Mutating a minibinder against a Kribbella histidine kinase

Let us begin with the surface that the binder covered. The target was a histidine kinase from Kribbella, possibly just one domain of it, and the site was a mostly helical face where alanines, leucines, methionines and tyrosines lay among polar and charged side chains. An 87-residue minibinder was modelled with its beta strands and nearby loops set against that face.

The target sequence was: MDAYREAQRLYAQAMLSTASGQDRIAELEQTVQRIGELVPTAAPGDRAAVLLMNSSLVELIAGESR

The starting binder was: MKLITVDEVVDFIKGQGYEQVEENESGDLIYFVKKGKQIHTLFVEYEGQEYLILAFRSPKKVAKLVVPINDEDKVDFEEVKEFVESN

Backbone model:
């Protein structure tokens, strides 16, 4: 399993989701957790990209919560 | 409707004053900065369809755009243009 490609899949799934409100926030939080679990298994050259995907999701959660 | 290539999207973002500062080893994720603003672009395949994902961030605002990439590696320029210019 390529951890970077799995992170991309989870990120794309979250970005394409039509959920709204609290369901959207819960989905984003679950995605952040799942991608975070992939970071240690990602190739060293891909870890920054995986972390950037998560950082983007965290910022979206913050925007949705305001 | 005007279609542009993924490379032309990168050129357009740079043309708006953004500097490309980082690209991951795989080349799928490109990070752009302008004073107080950031965009990253991610090229991804999900369930058999290719997408370009743009994420915008500033101190006050986050936004996203997801556009499909067609079989000629092109996306809808008007959607990309509106996203970049409105943020």
């Amino acid at each position: 399993m390529d951890a970077y490609r799995e992170a991309q899949r989870l990120y794309a799934q979250a970005m394409l989701s039509t959920a709204s409100g609290q369901d959207r926030i819960a989905e984003l939080e679950q995605t952040v957790q799942r991608i975070g679990e992939l970071v240690p298994t990602a190739a060293p050259g891909d870890r920054a990209a995986v972390l950037l995907m998560n950082s983007s999701l965290v910022e979206l959660i913050a925007g949705e919560s305001r | 409707m005007k279609l542009i290539t993924v490379d032309e999207v990168v050129d357009f973002i740079k043309g708006q004053g953004y500097e490309q500062v980082e690209e991951n080893e795989s080349g799928d994720l490109i990070y752009f900065v302008k004073k107080g603003k950031q965009i990253h672009t991610l090229f991804v395949e999900y369930e058999g369809q290719e997408y370009l994902i743009l994420a915008f961030r500033s101190p006050k605002k986050v936004a996203k755009l997801v556009v499909p990439i067609n079989d000629e590696d092109k996306v809808d320029f008007e959607e990309v243009k509106e996203f970049v210019e409105s943020n």

All the structures and outcomes here were computed predictions, and none was confirmed by experiment. A script chose the mutations and applied them to the best binder so far, which I will call the incumbent. Mutations were carried forward only when a design scored above the incumbent.

1. We start with Y46L/Y51F, on neighbouring binder strands. Y46 lay across target R9, A12, Q13 and L16, and Y51 also leaned on that leucine. Computed binding went down, and the binder could no longer be placed reliably on the target. Leucine may have covered too little of the helix, or the hydroxyl at position 51 may have mattered, but the two changes could not be separated.

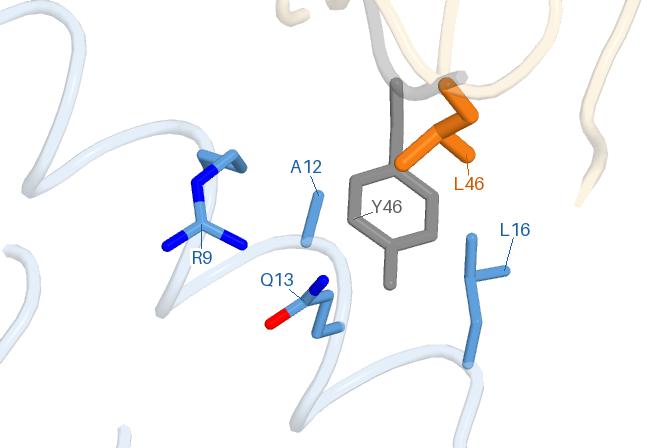
Y46L is shown with the old side chain in gray, the new one in orange, and target R9, A12, Q13 and L16 in blue. The close-ups each come from a single predicted structure, whose polar contacts are dashed; the text follows the consensus of the predictions, so the two can differ.

2. E25D shortened an acidic loop residue that rested against target G45, close to the like charge of target D46. The design scored level with the incumbent. The aspartate made no lasting contact, and binder N24 lost its touch on target A49, which suggested that neither contact contributed much.

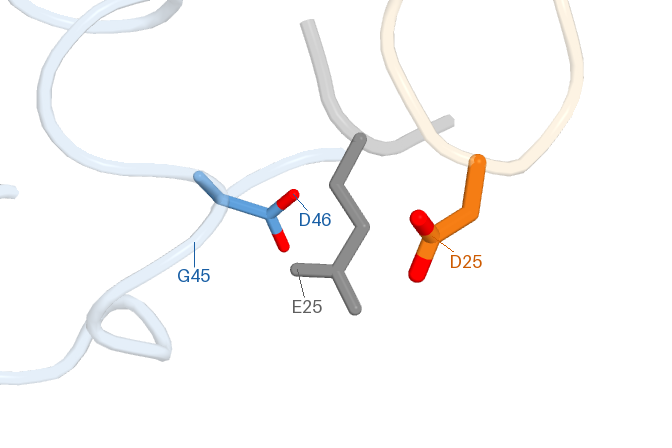
E25D is shown with target G45 and D46.

3. On the second strand, E22L put a hydrophobic side chain where glutamate had only grazed target A48. Computed binding was essentially unchanged. Leucine grazed the same alanine, while binder E25 and Y46 let go of target G45 and R9, respectively. Presumably the leucine buried too little surface to help.

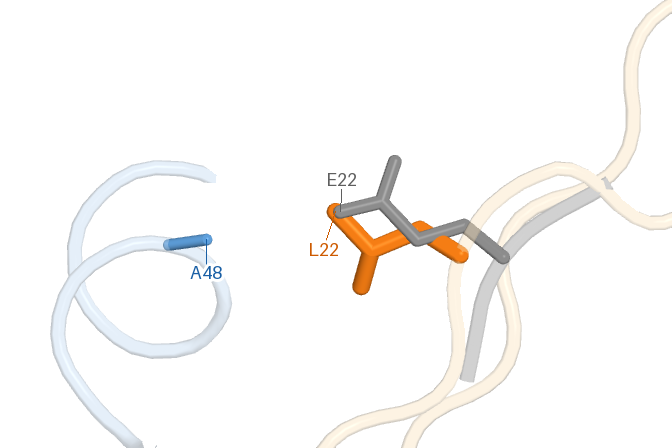
E22L appears beside target A48.

4. K60E reversed the charge of a loop residue that had no consistent partner on the target. This design scored about the same as the incumbent. The glutamate brushed target R66, an opposite charge, but the encounter was probably too marginal to count.

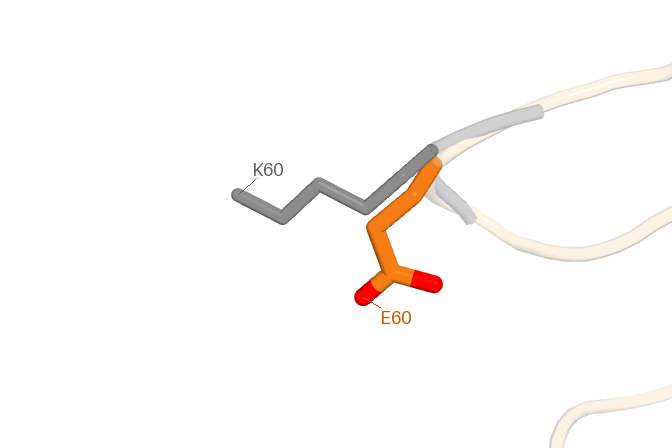
K60E is shown with no target residue near enough to draw.

5. N24E/L29K introduced two charges. In a binder loop, N24 had hydrogen-bonded to target Y4 and touched A49, while L29, on the third strand, sat against target A49 and L52. The design scored below the incumbent, with no dependable bound arrangement. Burying lysine against nonpolar residues was one plausible cost, and disturbing the hydrogen bond was another.

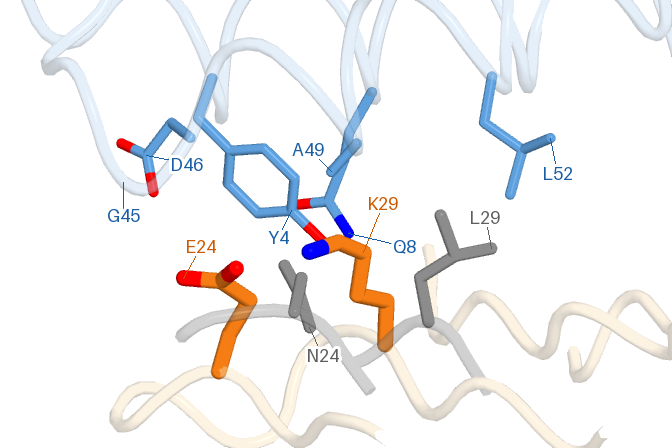
N24E/L29K is shown among target Y4, Q8, G45, D46, A49 and L52.

6. Now to the fourth strand, with I39L/V44T. Binder I39 had no regular contact with the target, whereas V44 nestled against target Q8 and A12. Computed binding held steady. The new leucine stayed out of the interface, and the threonine only skimmed the same two partners. Its branched shape, much like valine's, may explain why it was tolerated.

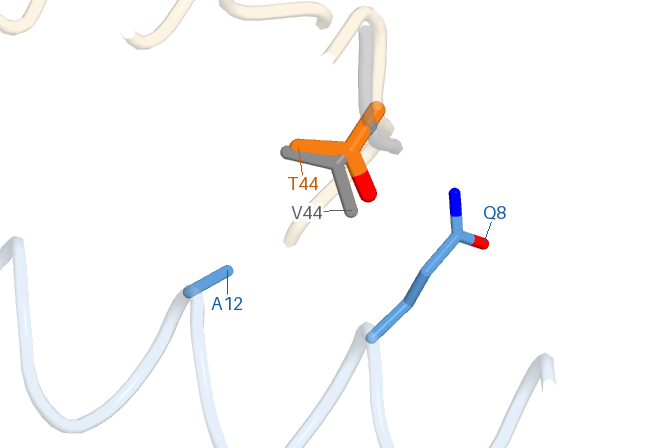
V44T is shown with target Q8 and A12.

7. L42K/K64D changed the fourth and sixth strands. L42 had pressed against target Y11. K64 had lain along target M15 and hydrogen-bonded to its backbone, near the positive charge of target R24. Computed binding went down, and the binder's position became uncertain. Although aspartate might have suited the nearby arginine, it could not donate that hydrogen bond, and the new lysine put a charge into a hydrophobic contact. Either could have been responsible.

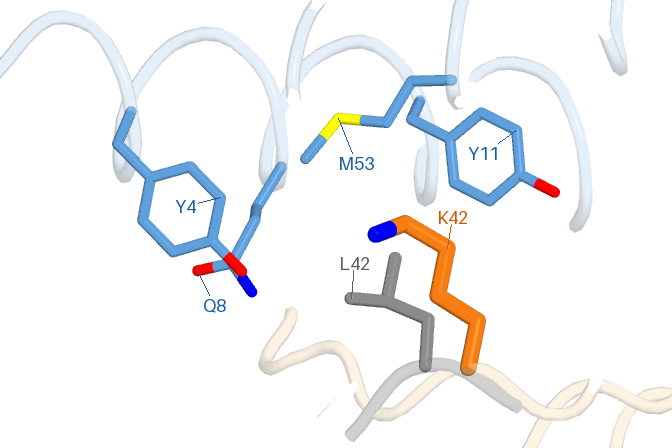
L42K appears with target Y4, Q8, Y11 and M53.

8. Next came H40Y/V62K. On the fourth strand, H40 had formed a hydrogen bond with target Y11, and on the sixth, V62 had rested on target E59 and L60. The pair scored below the incumbent, leaving no trustworthy complex to inspect. Perhaps the rigid tyrosine was too bulky, or lysine was a poor substitute for a compact nonpolar side chain.

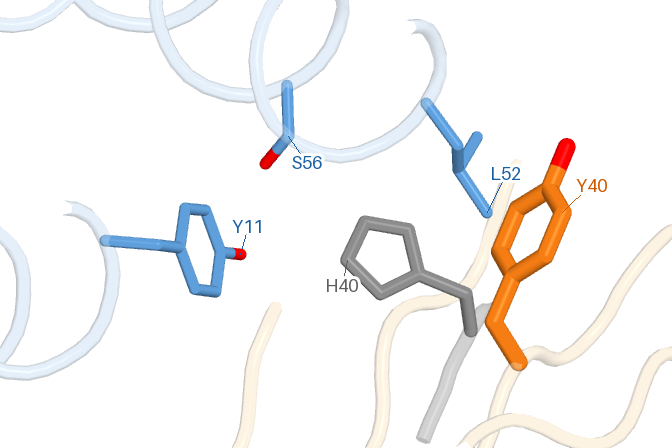
H40Y is shown with target Y11, L52 and S56.

9. S26N enlarged a loop serine that made glancing contact with target Y4, R5 and D46. Computed binding stayed about where it was. Asparagine still skimmed target Y4 and D46, and binder N24 slipped off target A49. One small polar residue seemed as good as another at this edge.

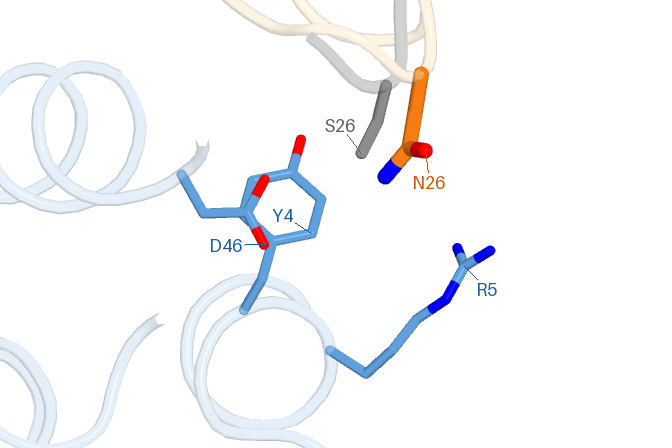
S26N is shown near target Y4, R5 and D46.

10. T41I/F56Y altered residues on the fourth and fifth strands, neither in sustained contact with the target. The design scored on a par with the incumbent. Neither replacement joined the interface, which probably explained the result. Elsewhere, binder L42 picked up target Q8, while binder L29 and Y46 lost target L52 and R9, respectively.

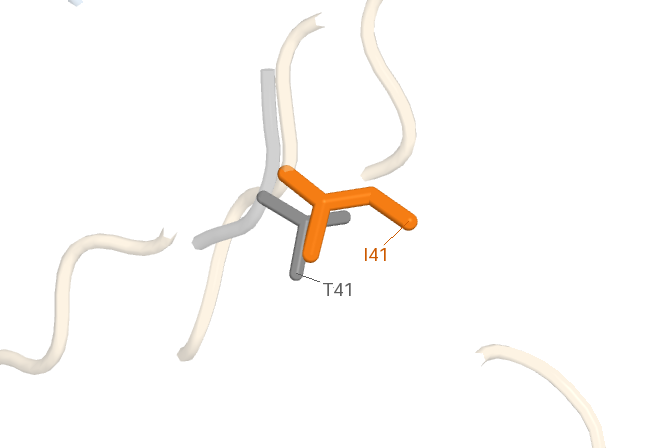
T41I is shown with no target residue within drawing range.

11. With R57S, the fifth strand gave up an arginine that lay against target E59 and formed a salt bridge with it. There was no appreciable change in computed binding. Serine hydrogen-bonded to the same glutamate, and binder E25 lost contact with target G45. Salt bridges compete with water and often yield little net benefit, so the hydrogen bond may have been an adequate exchange.

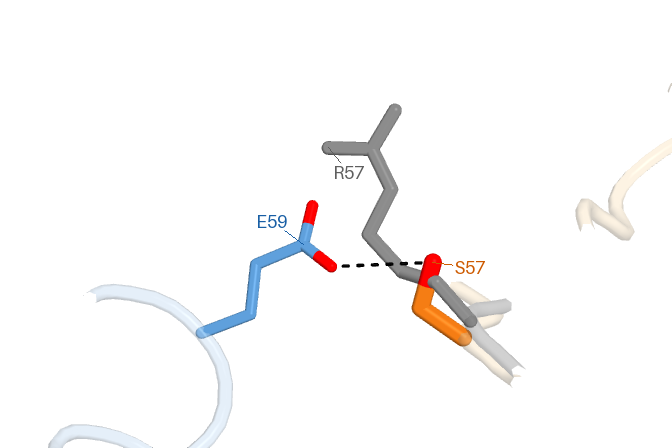
R57S appears beside target E59.

12. V66Y placed a large aromatic residue on the sixth strand, where valine had fitted against target M15 and L16. Computed binding went down, and the prediction no longer settled on a clear docking position. The likely reason was crowding, with tyrosine needing more room than this spot offered.

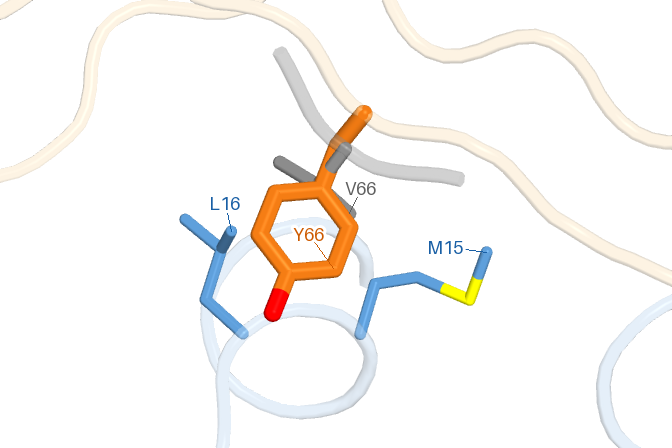
V66Y is shown with target M15 and L16.

13. I53E changed a fifth-strand isoleucine that sat among target Y11, A12 and M15. The design scored below the incumbent, and its placement on the target was unreliable. A glutamate here would probably have had to shed its water with no positive partner to compensate, while also giving up hydrophobic packing.

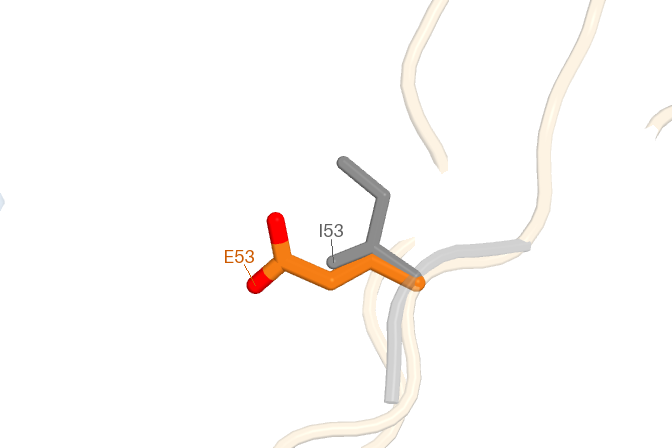
I53E is shown with the old binder laid onto the new pose and no target residue close enough to draw.

14. V62P brought proline into the sixth strand, replacing the valine that touched target E59 and L60. Computed binding remained much the same. Proline kept both contacts and added target G63, while binder E25 came away from target G45. Proline often disrupts strands, but here its compact nonpolar ring apparently did valine's job.

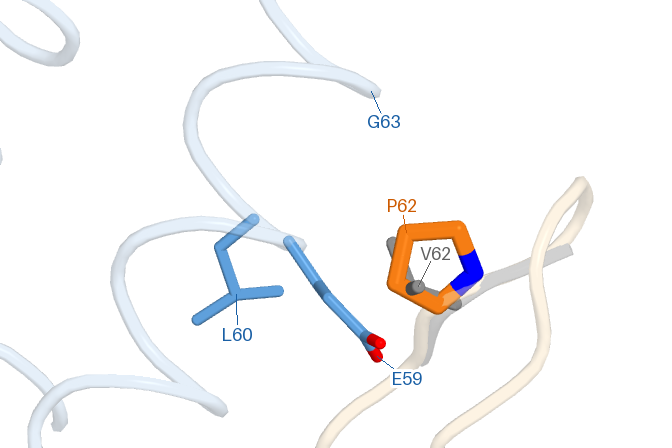
V62P is shown with target E59, L60 and G63.

15. H40M exchanged the fourth-strand histidine, hydrogen-bonded to target Y11, for methionine. Computed binding went up sharply, and this design became the incumbent. Methionine settled against target Y11, L52 and M53. Around it, binder L29 shifted from target L52 to M53, binder L42 gained target Q8, and binder N24 and E25 lost their touches on target A49 and G45. A flexible nonpolar chain likely filled this hydrophobic patch better than histidine had. The stiffer tyrosine of design 8 might not have fitted, although it was never tested alone.

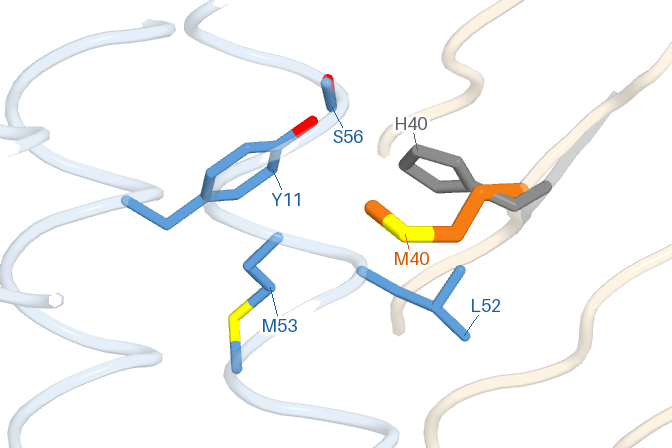
H40M is shown among target Y11, L52, M53 and S56.

16. R57S/K60E combined two mutations we have met, now in the binder carrying M40. R57 still had its salt bridge to target E59, and K60 still lacked a regular partner. The design scored above the incumbent and replaced it. Serine rested against target E59, and glutamate just reached target R66. Less positive charge near that arginine may have helped, but these light contacts did not explain why two previously neutral changes paid off together in this background.

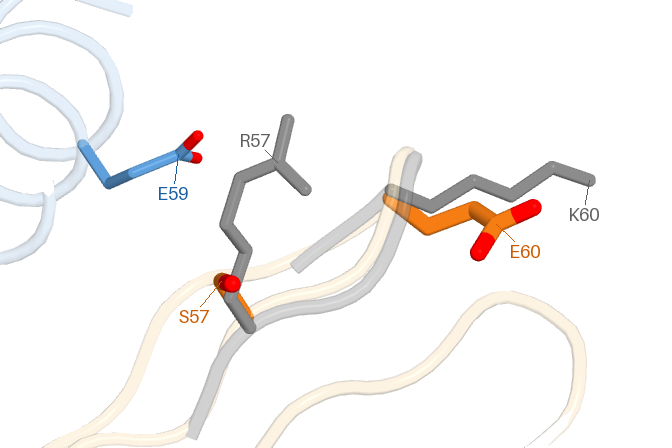
R57S/K60E appears with target E59.

17. Y31E/V44S changed the third and fourth strands, where Y31 had leaned on target L52 and V44 on target Q8 and A12. The design scored far below the incumbent. Glutamate still touched target L52, but serine kept only Q8. Binder M40 lost target M53 and binder Y46 lost target R9, although binder F43 gained a backbone hydrogen bond to target Q8. A charge beside the hydrophobic patch, poorer cover of the alanine, or both could have caused the drop.

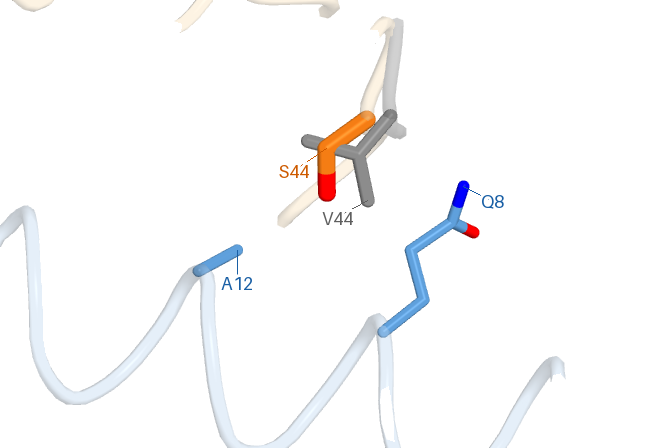
V44S is shown with target Q8 and A12.

18. E22F took us back to the second strand, where the incumbent's glutamate now lay against target L52. Computed binding went up, and the mutation was carried forward. Phenylalanine spread over target A48, A49 and L52. Binder V62 also gained target G63, while binder L29 lost target M53. The broad ring probably covered nonpolar surface that the leucine in design 3 had missed, though that leucine was tried in a different background.

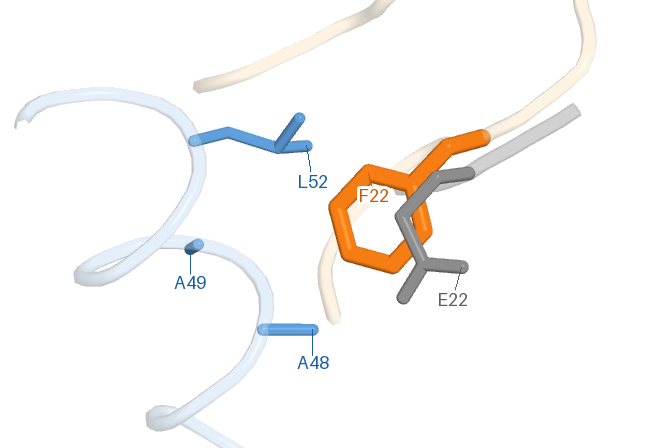
E22F is shown with target A48, A49 and L52.

19. Y31S removed the third-strand aromatic ring that rested on target L52. The design scored about even with the incumbent, which stayed in place. Serine made no persistent contact, but binder L29 moved onto that target leucine. The ring thus seemed dispensable, at least with binder F22 present. That hinted that design 17 had suffered from its new charge or from V44S, without settling the matter.

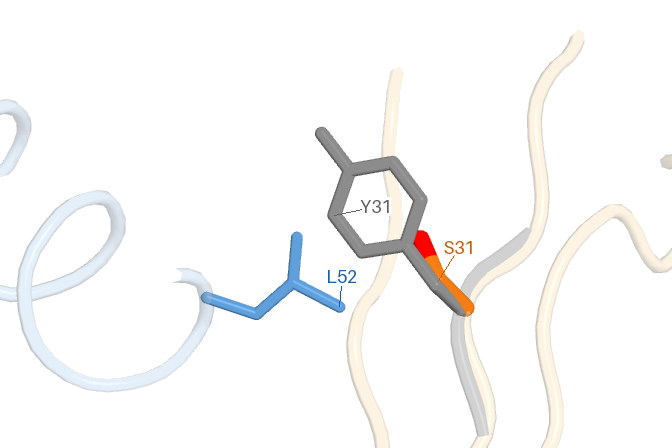
Y31S appears beside target L52.

The best binder overall was design 18, which carried E22F/H40M/R57S/K60E. It scored far above the start, and its interface was predicted with confidence.

Its sequence was: MKLITVDEVVDFIKGQGYEQVFENESGDLIYFVKKGKQIMTLFVEYEGQEYLILAFSSPEKVAKLVVPINDEDKVDFEEVKEFVESN

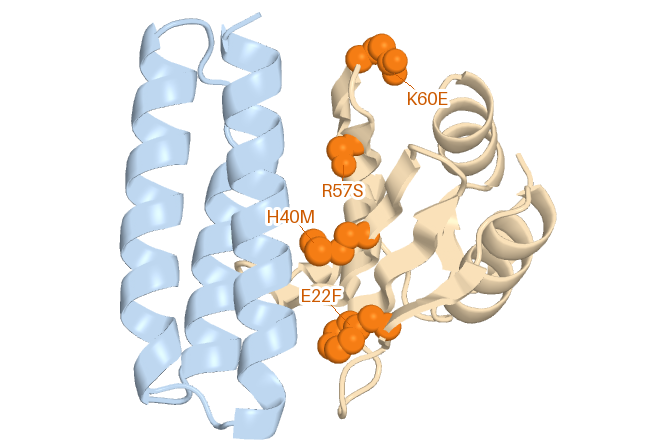
The whole final complex is shown with the target in pale blue, the binder in pale orange, and side chains that differ from the start as orange spheres.

So what did this target want from a binder? Above all, the predictions favored nonpolar side chains that fitted its hydrophobic surface. Methionine at binder position 40 gave the largest gain and, in the final model, touched target Y11, L52, M53 and S56. Phenylalanine at binder position 22 extended the cover over target A48, A49 and L52, alongside binder L29. Binder L42, V44, Y46, Y51, I53 and V66 supplied aliphatic and aromatic packing along the target helix from Q8 to L16, and a compact valine or proline suited binder position 62.

Around that core, the favored design kept hydrogen bonds from binder N24 and D28 to target Y4, from binder D28 to target Q8, and from binder K64 to the backbone of target M15. Binder S57 and E60 were favored as a pair, with the serine against target E59 and the glutamate joined to target R66 by a backbone hydrogen bond.

As for what to avoid, the predictions argued most directly against a negative charge at binder position 53 and a bulky ring at 66. More tentatively, because the mutations came in pairs, they disfavored charges at binder positions 24, 29, 31, 42 and 62, tyrosine at 40, serine at 44, aspartate at 64, and trimming the tyrosines at 46 and 51.